A nanobody against a HEAT repeat protein

The starting design is a 113-residue nanobody that lays all three CDR loops across a largely helical surface of its target, a HEAT repeat domain-containing protein from Actinomycetes.

Target sequence: MTSHEETIDWGELATAIGVDPNSGGDGVARRALAHLLGDEALRRAVDWYIDGRPAAEHARSVLWLLRPAPARARCAEIYRTDADPARRHLAVELLRVVATGEDLPLVGEFLADDDPAIQTWGVGVLDQLLFGDLVTVGEAAPYLRAAEEHPNPSVREKRAEMRAYLDRR

Starting binder: QVQLVESGGGLVQPGRSLRLSCAASGYTIEYYYSAWYRQAPGKQRELVASINIVDQTDYADSVKGRFTISRDNGKNTVYLQMNSLKPEDTAVYYCNVDDGRYWGQGTQVTVSS

Predicted complex (target, then binder):
């Protein structure tokens, strides 16, 4: 069966992935794969992982590799709206792994949450973004101060541990 | 400072059992995804077992039914119970926490054929 080729708009795909001969193959391939999978499949991958369905670990690994906006948005949606604390915890922990610089404001939201686990993952997002050079120290400065002064000792411990790489910059 | 220390490896006969431990310090495993990987000489490192923050687990097909990952958050330790060991399980086993960010030094498991 050859019908799948007939549904691919190669022009739309090239535009969506932003092919740039200077950016290398890995980034281009990741954007192409995320585009081909589509927003709804990427959102469902979050739920697939959270629900512990077969091969959930592989869904997590694909999301980690792609860091796709629909999945990041689905994690945030579950955090804000789901009644089940375990599902919110899994969504926030997954978001910590897949976050990009666009998610920096969520650090403030998580640090302000009443749940100590959410607070801990909040500084974890900050740590991941800085460790991966996805945000600058300047962009992160207000969040770094909030973590230093945070009432949760796990947040303060993680902030102190981050000095191991931040002080070298 | 984050440290992961594996223990429990050794030389065993096929069919026997081993229990690996990964003791974490400077890091609270309760809040993070944990995994055991293994690497035989000349082969790529492969995922063996994983456990997430609500104790959902996953296993490589080659070890399902024989290996069990668990954790004790009070001891800040992740375990791998390895039953019915086979020569092909021979490898260095590594504890991994936080999706590849922190690794132990590895513990050798040798199953004599």
């Amino acid at each position: 069966m050859t019908s799948h080729e007939e549904t691919i708009d190669w022009g739309e795909l090239a535009t969506a992935i932003g092919v740039d001969p200077n950016s290398g193959g890995d980034g281009v391939a990741r954007r192409a794969l995320a585009h081909l999978l589509g927003d709804e499949a990427l959102r469902r991958a979050v739920d697939w992982y959270i629900d512990g369905r077969p091969a959930a670990e592989h869904a997590r690994s694909v999301l980690w590799l792609l860091r796709p906006a629909p999945a990041r948005a689905r994690c945030a949606e579950i955090y804000r709206t789901d009644a089940d604390p375990a599902r919110r915890h899994l969504a926030v922990e997954l978001l910590r792994v897949v976050a990009t610089g666009e998610d920096l404001p969520l650090v403030g939201e998580f640090l302000a949450d009443d749940d100590p686990a959410i607070q801990t993952w909040g500084v974890g997002v900050l740590d991941q973004l800085l460790f991966g050079d996805l945000v600058t120290v300047g962009e992160a400065a207000p969040y770094l101060r909030a973590a230093e002064e945070h009432p949760n000792p796990s947040v303060r411990e993680k902030r102190a541990e981050m000095r191991a790489y931040l002080d070298r910059r | 400072q984050v440290q992961l220390v594996e223990s429990g490896g050794g030389l065993v006969q096929p069919g026997r059992s081993l229990r690996l431990s990964c003791a974490a310090s400077g890091y609270t495993i309760e809040y993070y995804y944990s995994a055991w990987y293994r690497q035989a000489p000349g082969k790529q490192r492969e995922l063996v077992a994983s456990i997430n923050i609500v104790d959902q687990t996953d296993y490589a097909d080659s070890v399902k039914g024989r290996f069990t990952i668990s954790r004790d958050n009070g001891k800040n330790t992740v375990y791998l119970q390895m039953n019915s060991l086979k020569p092909e399980d021979t490898a260095v086993y590594y504890c991994n926490v936080d999706d590849g960010r922190y690794w132990g030094q590895g513990t050798q498991v040798t199953v004599s054929s």

Numbering runs sequentially along each chain rather than by an antibody scheme. In CDR1, binder Y31 rests against target A117, T120 and W121. In CDR2, I53 nestles among target H89, L90, E93 and W121, while binder N52 and Q56 hydrogen-bond to target Y49 and the I50 backbone. CDR3 supplies charge: D98, D99 and R101 pair with target R96, R60 and D127, respectively.

All structures and binding effects here are computed, not measured. Each mutant is made from, and compared with, the best design so far, which we call the template.

Mutant 1. The binder bearing Y33N and V54A is predicted to stick to the target better than the starting design. Both side chains shrink but keep their partners. In CDR1, N33 still hydrogen-bonds to target E57 and lies against R60, and in CDR2, A54 still touches target L90. The extra bulk seems dispensable, though the contacts do not explain the gain. This becomes the template.

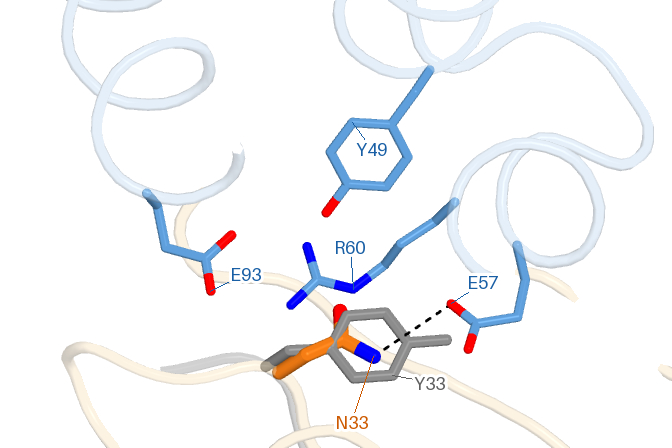
Y33N beside target Y49, E57, R60 and E93, with the old side chain gray, the new one orange and target residues blue. In every panel, a dashed line is a polar contact in that particular model; the discussion ignores those that don't recur across predictions.

Mutant 2. Y27F with D99G is expected to make a worse binder. Y27, in CDR1, only grazes target K158, and phenylalanine finds no lasting partner. Glycine at 99 gives up the salt bridge to target R60 and may loosen CDR3, which seems the likelier cost. Binder N52 also loses its hydrogen bond to target Y49. We keep the template.

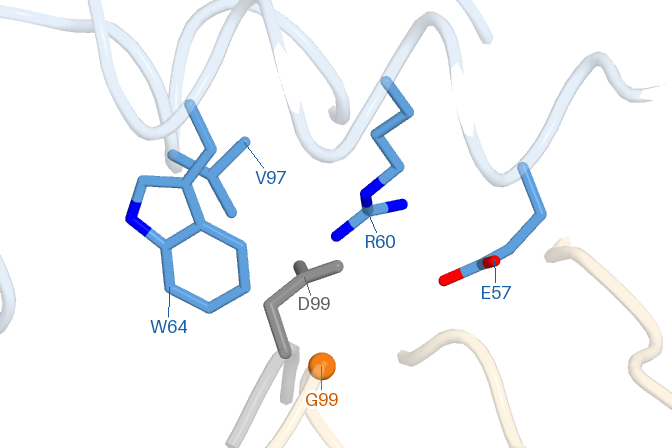
D99G with target E57, R60, W64 and V97.

Mutant 3. With D98N and D99S in place, predicted engagement of the target is far worse. The template's two aspartates pair with target R96 and R60, and their replacements are polar but uncharged. No reliable pose emerges, so we can only infer that losing both salt bridges is too much. Neither mutation is kept.

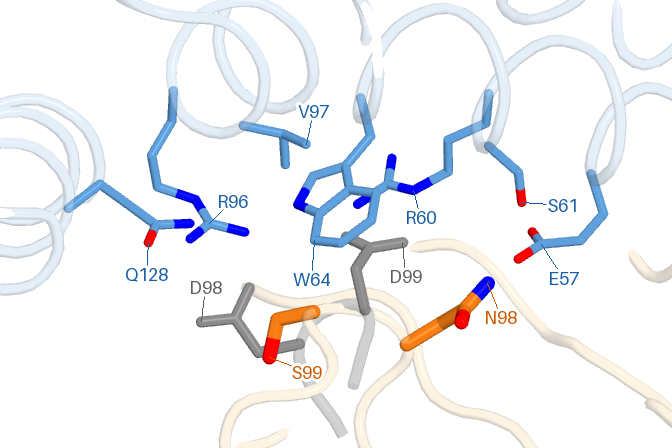
D98N and D99S laid onto the template's pose, near target R60, W64 and R96.

Mutant 4. For N52V with Q56S, the computed binding outlook is strongly negative. The mutant cannot be placed with confidence, but the old CDR2 contacts suggest a reason. Valine's side chain cannot hydrogen-bond to target Y49, and serine is probably too short to reach the target's I50 backbone. The template stands.

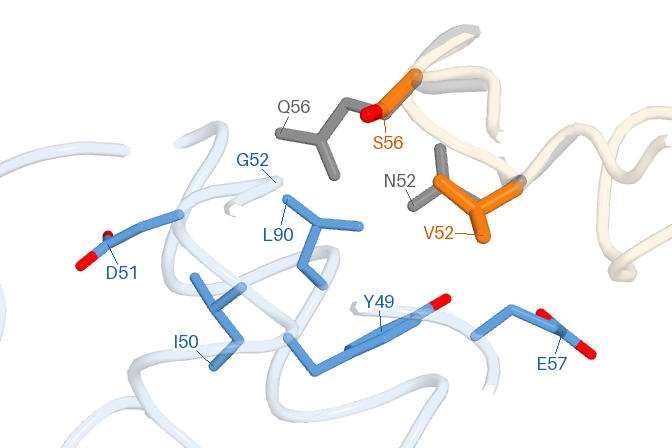
N52V and Q56S superimposed on the template's pose, with target Y49, I50 and E57.

Mutant 5. When Y27F and I53L are introduced, modelled binding is greatly weakened, and the pose becomes uncertain. Position 27 loses a hydroxyl at a marginal contact with target K158. Leucine keeps the volume of I53 but moves its branch point, which may spoil the fit among target H89, L90, E93 and W121. We cannot apportion so large a loss between such small changes, and both are dropped.

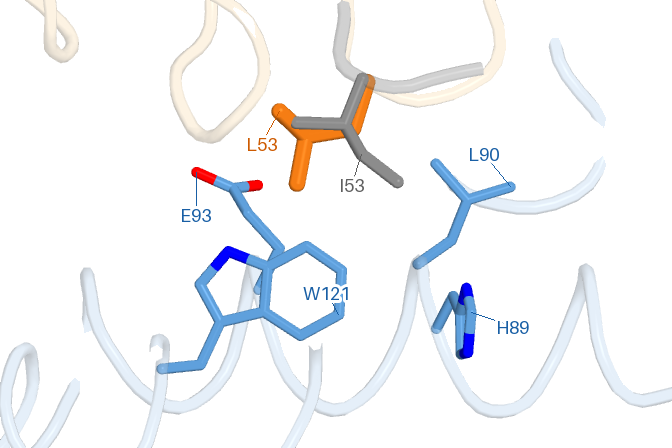
I53L laid onto the template's pose among target H89, L90, E93 and W121.

Mutant 6. The binder bearing Y31M and D98Q is predicted to hold the target far less well, and is set aside. Methionine replaces the flat ring lying against target A117, T120 and W121 with a flexible chain, while glutamine removes the charge facing target R96. Either could matter, but there is no trustworthy pose to inspect.

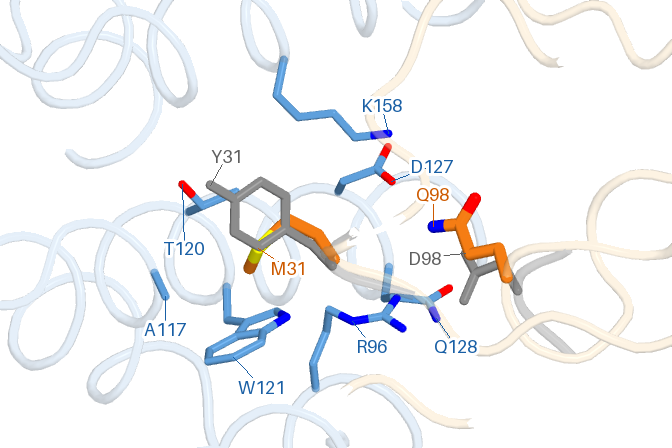
Y31M and D98Q overlaid on the template's pose, with target R96, A117, T120 and W121.

Mutant 7. G26S with N52D is expected to make a much worse binder, again without a dependable pose. G26 in CDR1 has no regular target partner, although glycine can matter for loop shape. Aspartate at 52 keeps asparagine's outline but trades its hydrogen-bond donor for a negative charge, possibly upsetting the bond to target Y49. The template is unchanged.

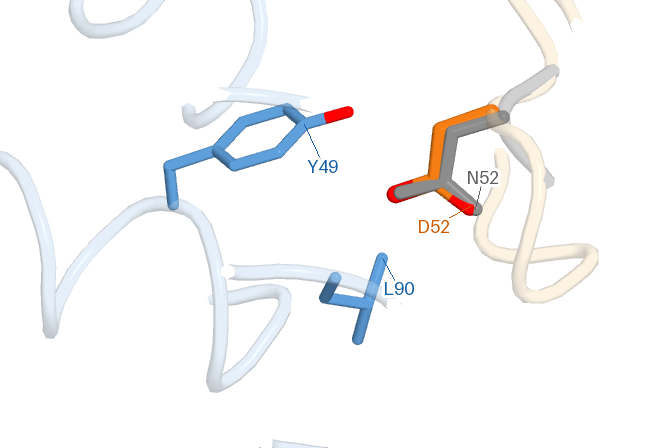
N52D placed on the template's pose beside target Y49 and L90.

Mutant 8. With Y32W and G100F in place, the target is engaged better in the prediction. Where binder Y32 meets only target R96, the larger tryptophan spreads over R96, T120, W121, G124 and K158. In CDR3, F100 reaches target W64, where glycine had no stable contact. Binder Y27 and T28 also gain hydrogen bonds to target K158 and E157, while binder N33 loses its bond to target E57. Burying more surface under aromatic rings plausibly helps, though neither mutation can take the credit alone. Both go into the template.

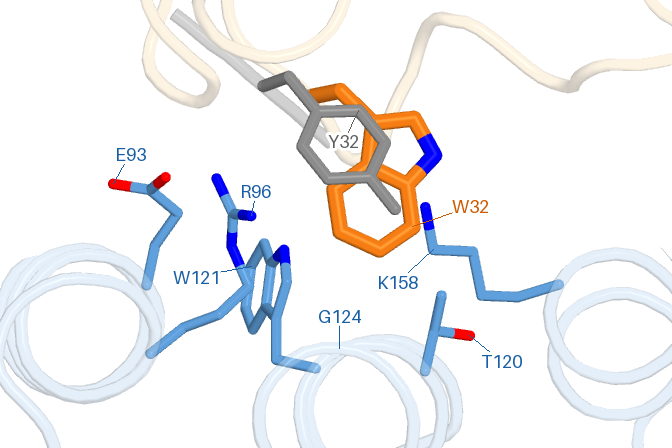
Y32W with target R96, T120, W121, G124 and K158.

Mutant 9. For N52W with Q56I, the predicted outlook for binding is much poorer. W52 lies against target E57 and R60 instead of bonding to Y49, and binder I56 only brushes target Y49 and L90, forfeiting the bond to the I50 backbone. Binder I53 and A54 also slip off target H89 and L90, respectively. Hydrophobic bulk appears a poor substitute for these two hydrogen bonds, and the pair is discarded.

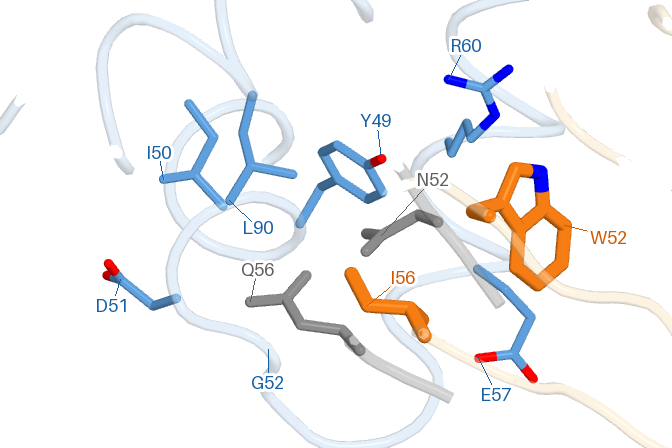
N52W and Q56I with target Y49, I50, E57, R60 and L90.

Mutant 10. When T28Y and R101Q are introduced, computed binding falls sharply, leaving no credible pose. In the template, T28 hydrogen-bonds to target E157 through both backbone and side chain, and R101 pairs with target D127 while leaning on F131. Tyrosine probably cannot reproduce threonine's short reach, and glutamine cannot form a salt bridge. Neither is retained.

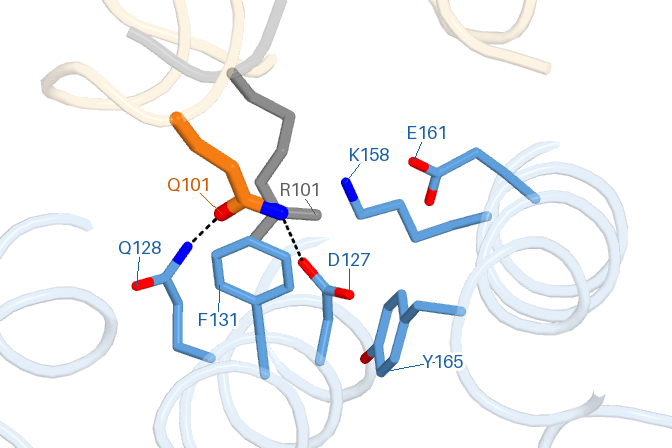
R101Q with target D127, F131 and K158.

Mutant 11. The binder bearing A54M and R101W is predicted to stick less well than the template. M54 adds target A86 to its L90 contact. W101 covers target F131 and Y165 and removes a positive charge near K158, but sacrifices the salt bridge to D127. The added packing apparently fails to repay that loss, although bulk at 54 may carry its own cost. We stay with the template.

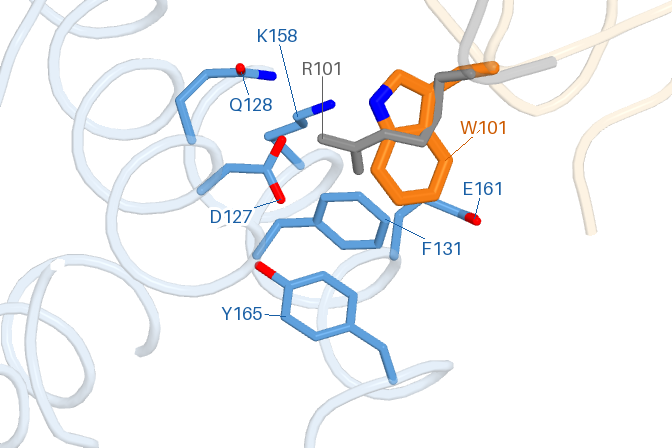
R101W with target D127, F131, K158 and Y165.

Mutant 12. G26Y with T28R is expected to give a far worse binder, and the nanobody docks differently. Binder T28's hydrogen bonds to target E157 are gone. R28 instead pairs with target D127, the partner of binder R101 in the template, and lies along target Q128, F131 and Y165. Position 26, formerly just skimming target E157, now bonds to R67 and Q128. Attractive local contacts evidently need not add up to a better interface, and the template stays.

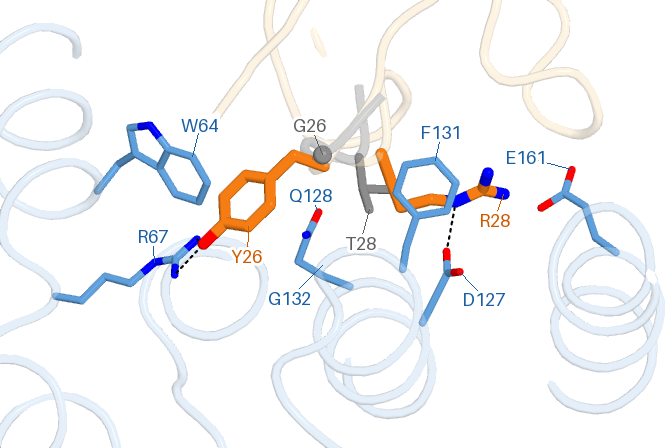
G26Y and T28R, with the old binder laid onto the new pose, near target R67, D127, Q128 and F131.

Mutant 13. With I53R and D98Q in place, modelled engagement is worse. R53 keeps target H89 and W121 but loses L90 and E93. Binder D98, which by now bridges target R96 and K158, gives way to a glutamine that only hydrogen-bonds to K158. CDR1 also loses hydrogen bonds to target E157 and K158. Poorer packing and weaker charge pairing may both contribute, and neither mutation goes forward.

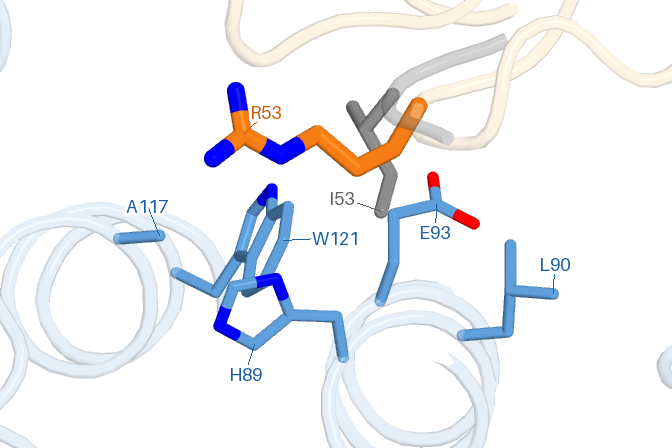
I53R with target H89, L90, E93 and W121.

Mutant 14. For D58H with Y102L, the computed binding outlook is positive. In CDR2, histidine keeps the contact with target E57 and adds one with the target's own H58. It also takes a carboxylate away from that glutamate, plausibly easing repulsion. In CDR3, L102 scarcely reaches target E161, to which the tyrosine was hydrogen-bonded, so that bond appears expendable here. The histidine offers the readier explanation, but the effects are not separated. This is the new template.

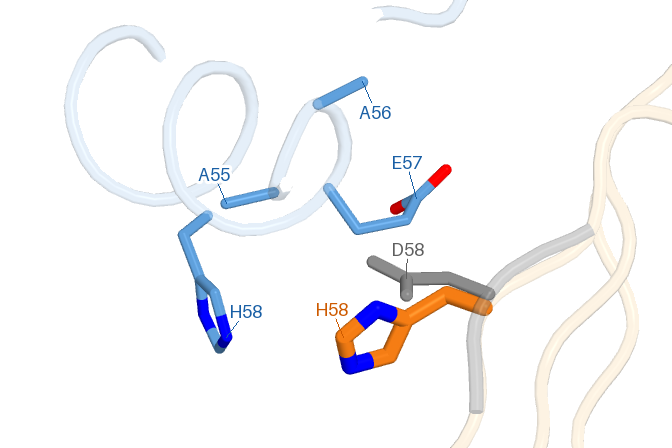
Binder D58H with target A55, A56, E57 and H58.

Mutant 15. When N52S and D98N are introduced, predicted binding is weakened. S52 loses the bond to target Y49, and binder Q56 lets go of the target's I50 backbone, suggesting that these CDR2 contacts support each other. N98 manages a hydrogen bond to target R96 in place of salt bridges to R96 and K158. Both mutations are left behind.

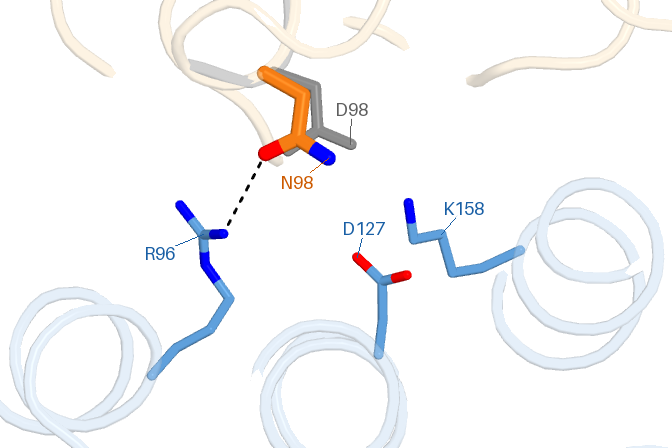
D98N with target R96, D127 and K158.

Mutant 16. The binder bearing I53L and F100H is predicted to grip the target less well. L53 retains target L90, E93 and W121 but misses H89, consistent with a site that prefers isoleucine's shape. H100 still meets target W64, though its smaller, more polar ring may make a poorer partner than phenylalanine. The template holds.

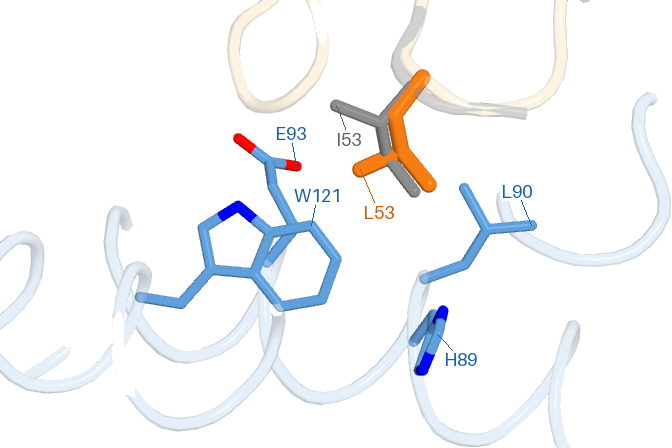
I53L with target H89, L90, E93 and W121.

Mutant 17. D98I with L102G is expected to make a much poorer binder. Isoleucine gives up the salt bridges to target R96 and K158, making only glancing contact with E57 and R96. G102 loses leucine's faint touch on target E161, and binder Y27 comes away from target K158 and E161. Putting a hydrocarbon where two basic residues had an acidic partner is the likeliest problem. Neither mutation is adopted.

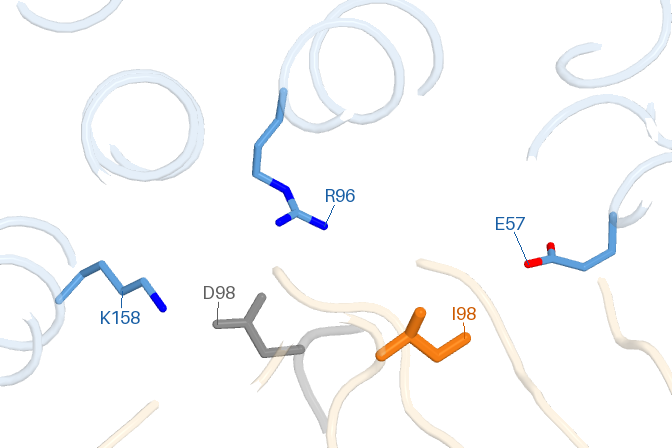
D98I with target E57, R96 and K158.

The best design overall is mutant 14, carrying Y32W, Y33N, V54A, D58H, G100F and Y102L. It is predicted to bind far better than the starting design, and its interface is modelled with confidence.

Final binder: QVQLVESGGGLVQPGRSLRLSCAASGYTIEYWNSAWYRQAPGKQRELVASINIADQTHYADSVKGRFTISRDNGKNTVYLQMNSLKPEDTAVYYCNVDDFRLWGQGTQVTVSS

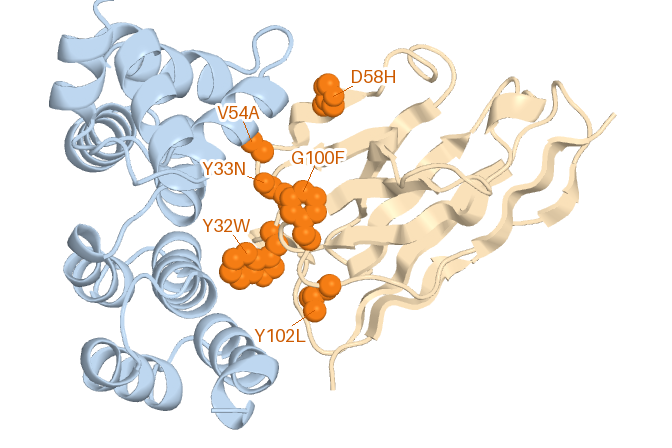
The whole final complex, with the target pale blue, the binder pale orange and side chains that differ from the start as orange spheres.

What the predictions favor against this target is matched charge alongside aromatic packing, with the caution that every mutation came paired with another. CDR3 does best with aspartate at 98 facing target R96 and K158, aspartate at 99 facing target R60 and R96, and arginine at 101 facing target D127. Large rings suit binder positions 31 and 32, over the target helix bearing T120 and W121, and position 100, against target W64. Binder Y27 and T28 add hydrogen bonds to target K158 and E157.

In CDR2, the predictions favor N52 and Q56 for bonding to target Y49 and the I50 backbone, isoleucine at 53 for its shape, and histidine at 58 beside target E57. Smaller side chains are accommodated at binder positions 33, 54 and 102. The changes to avoid, on these predictions, are neutralizing the CDR3 charges, reshaping I53, and trading the hydrogen bonds at 28, 52 or 56 for bulk.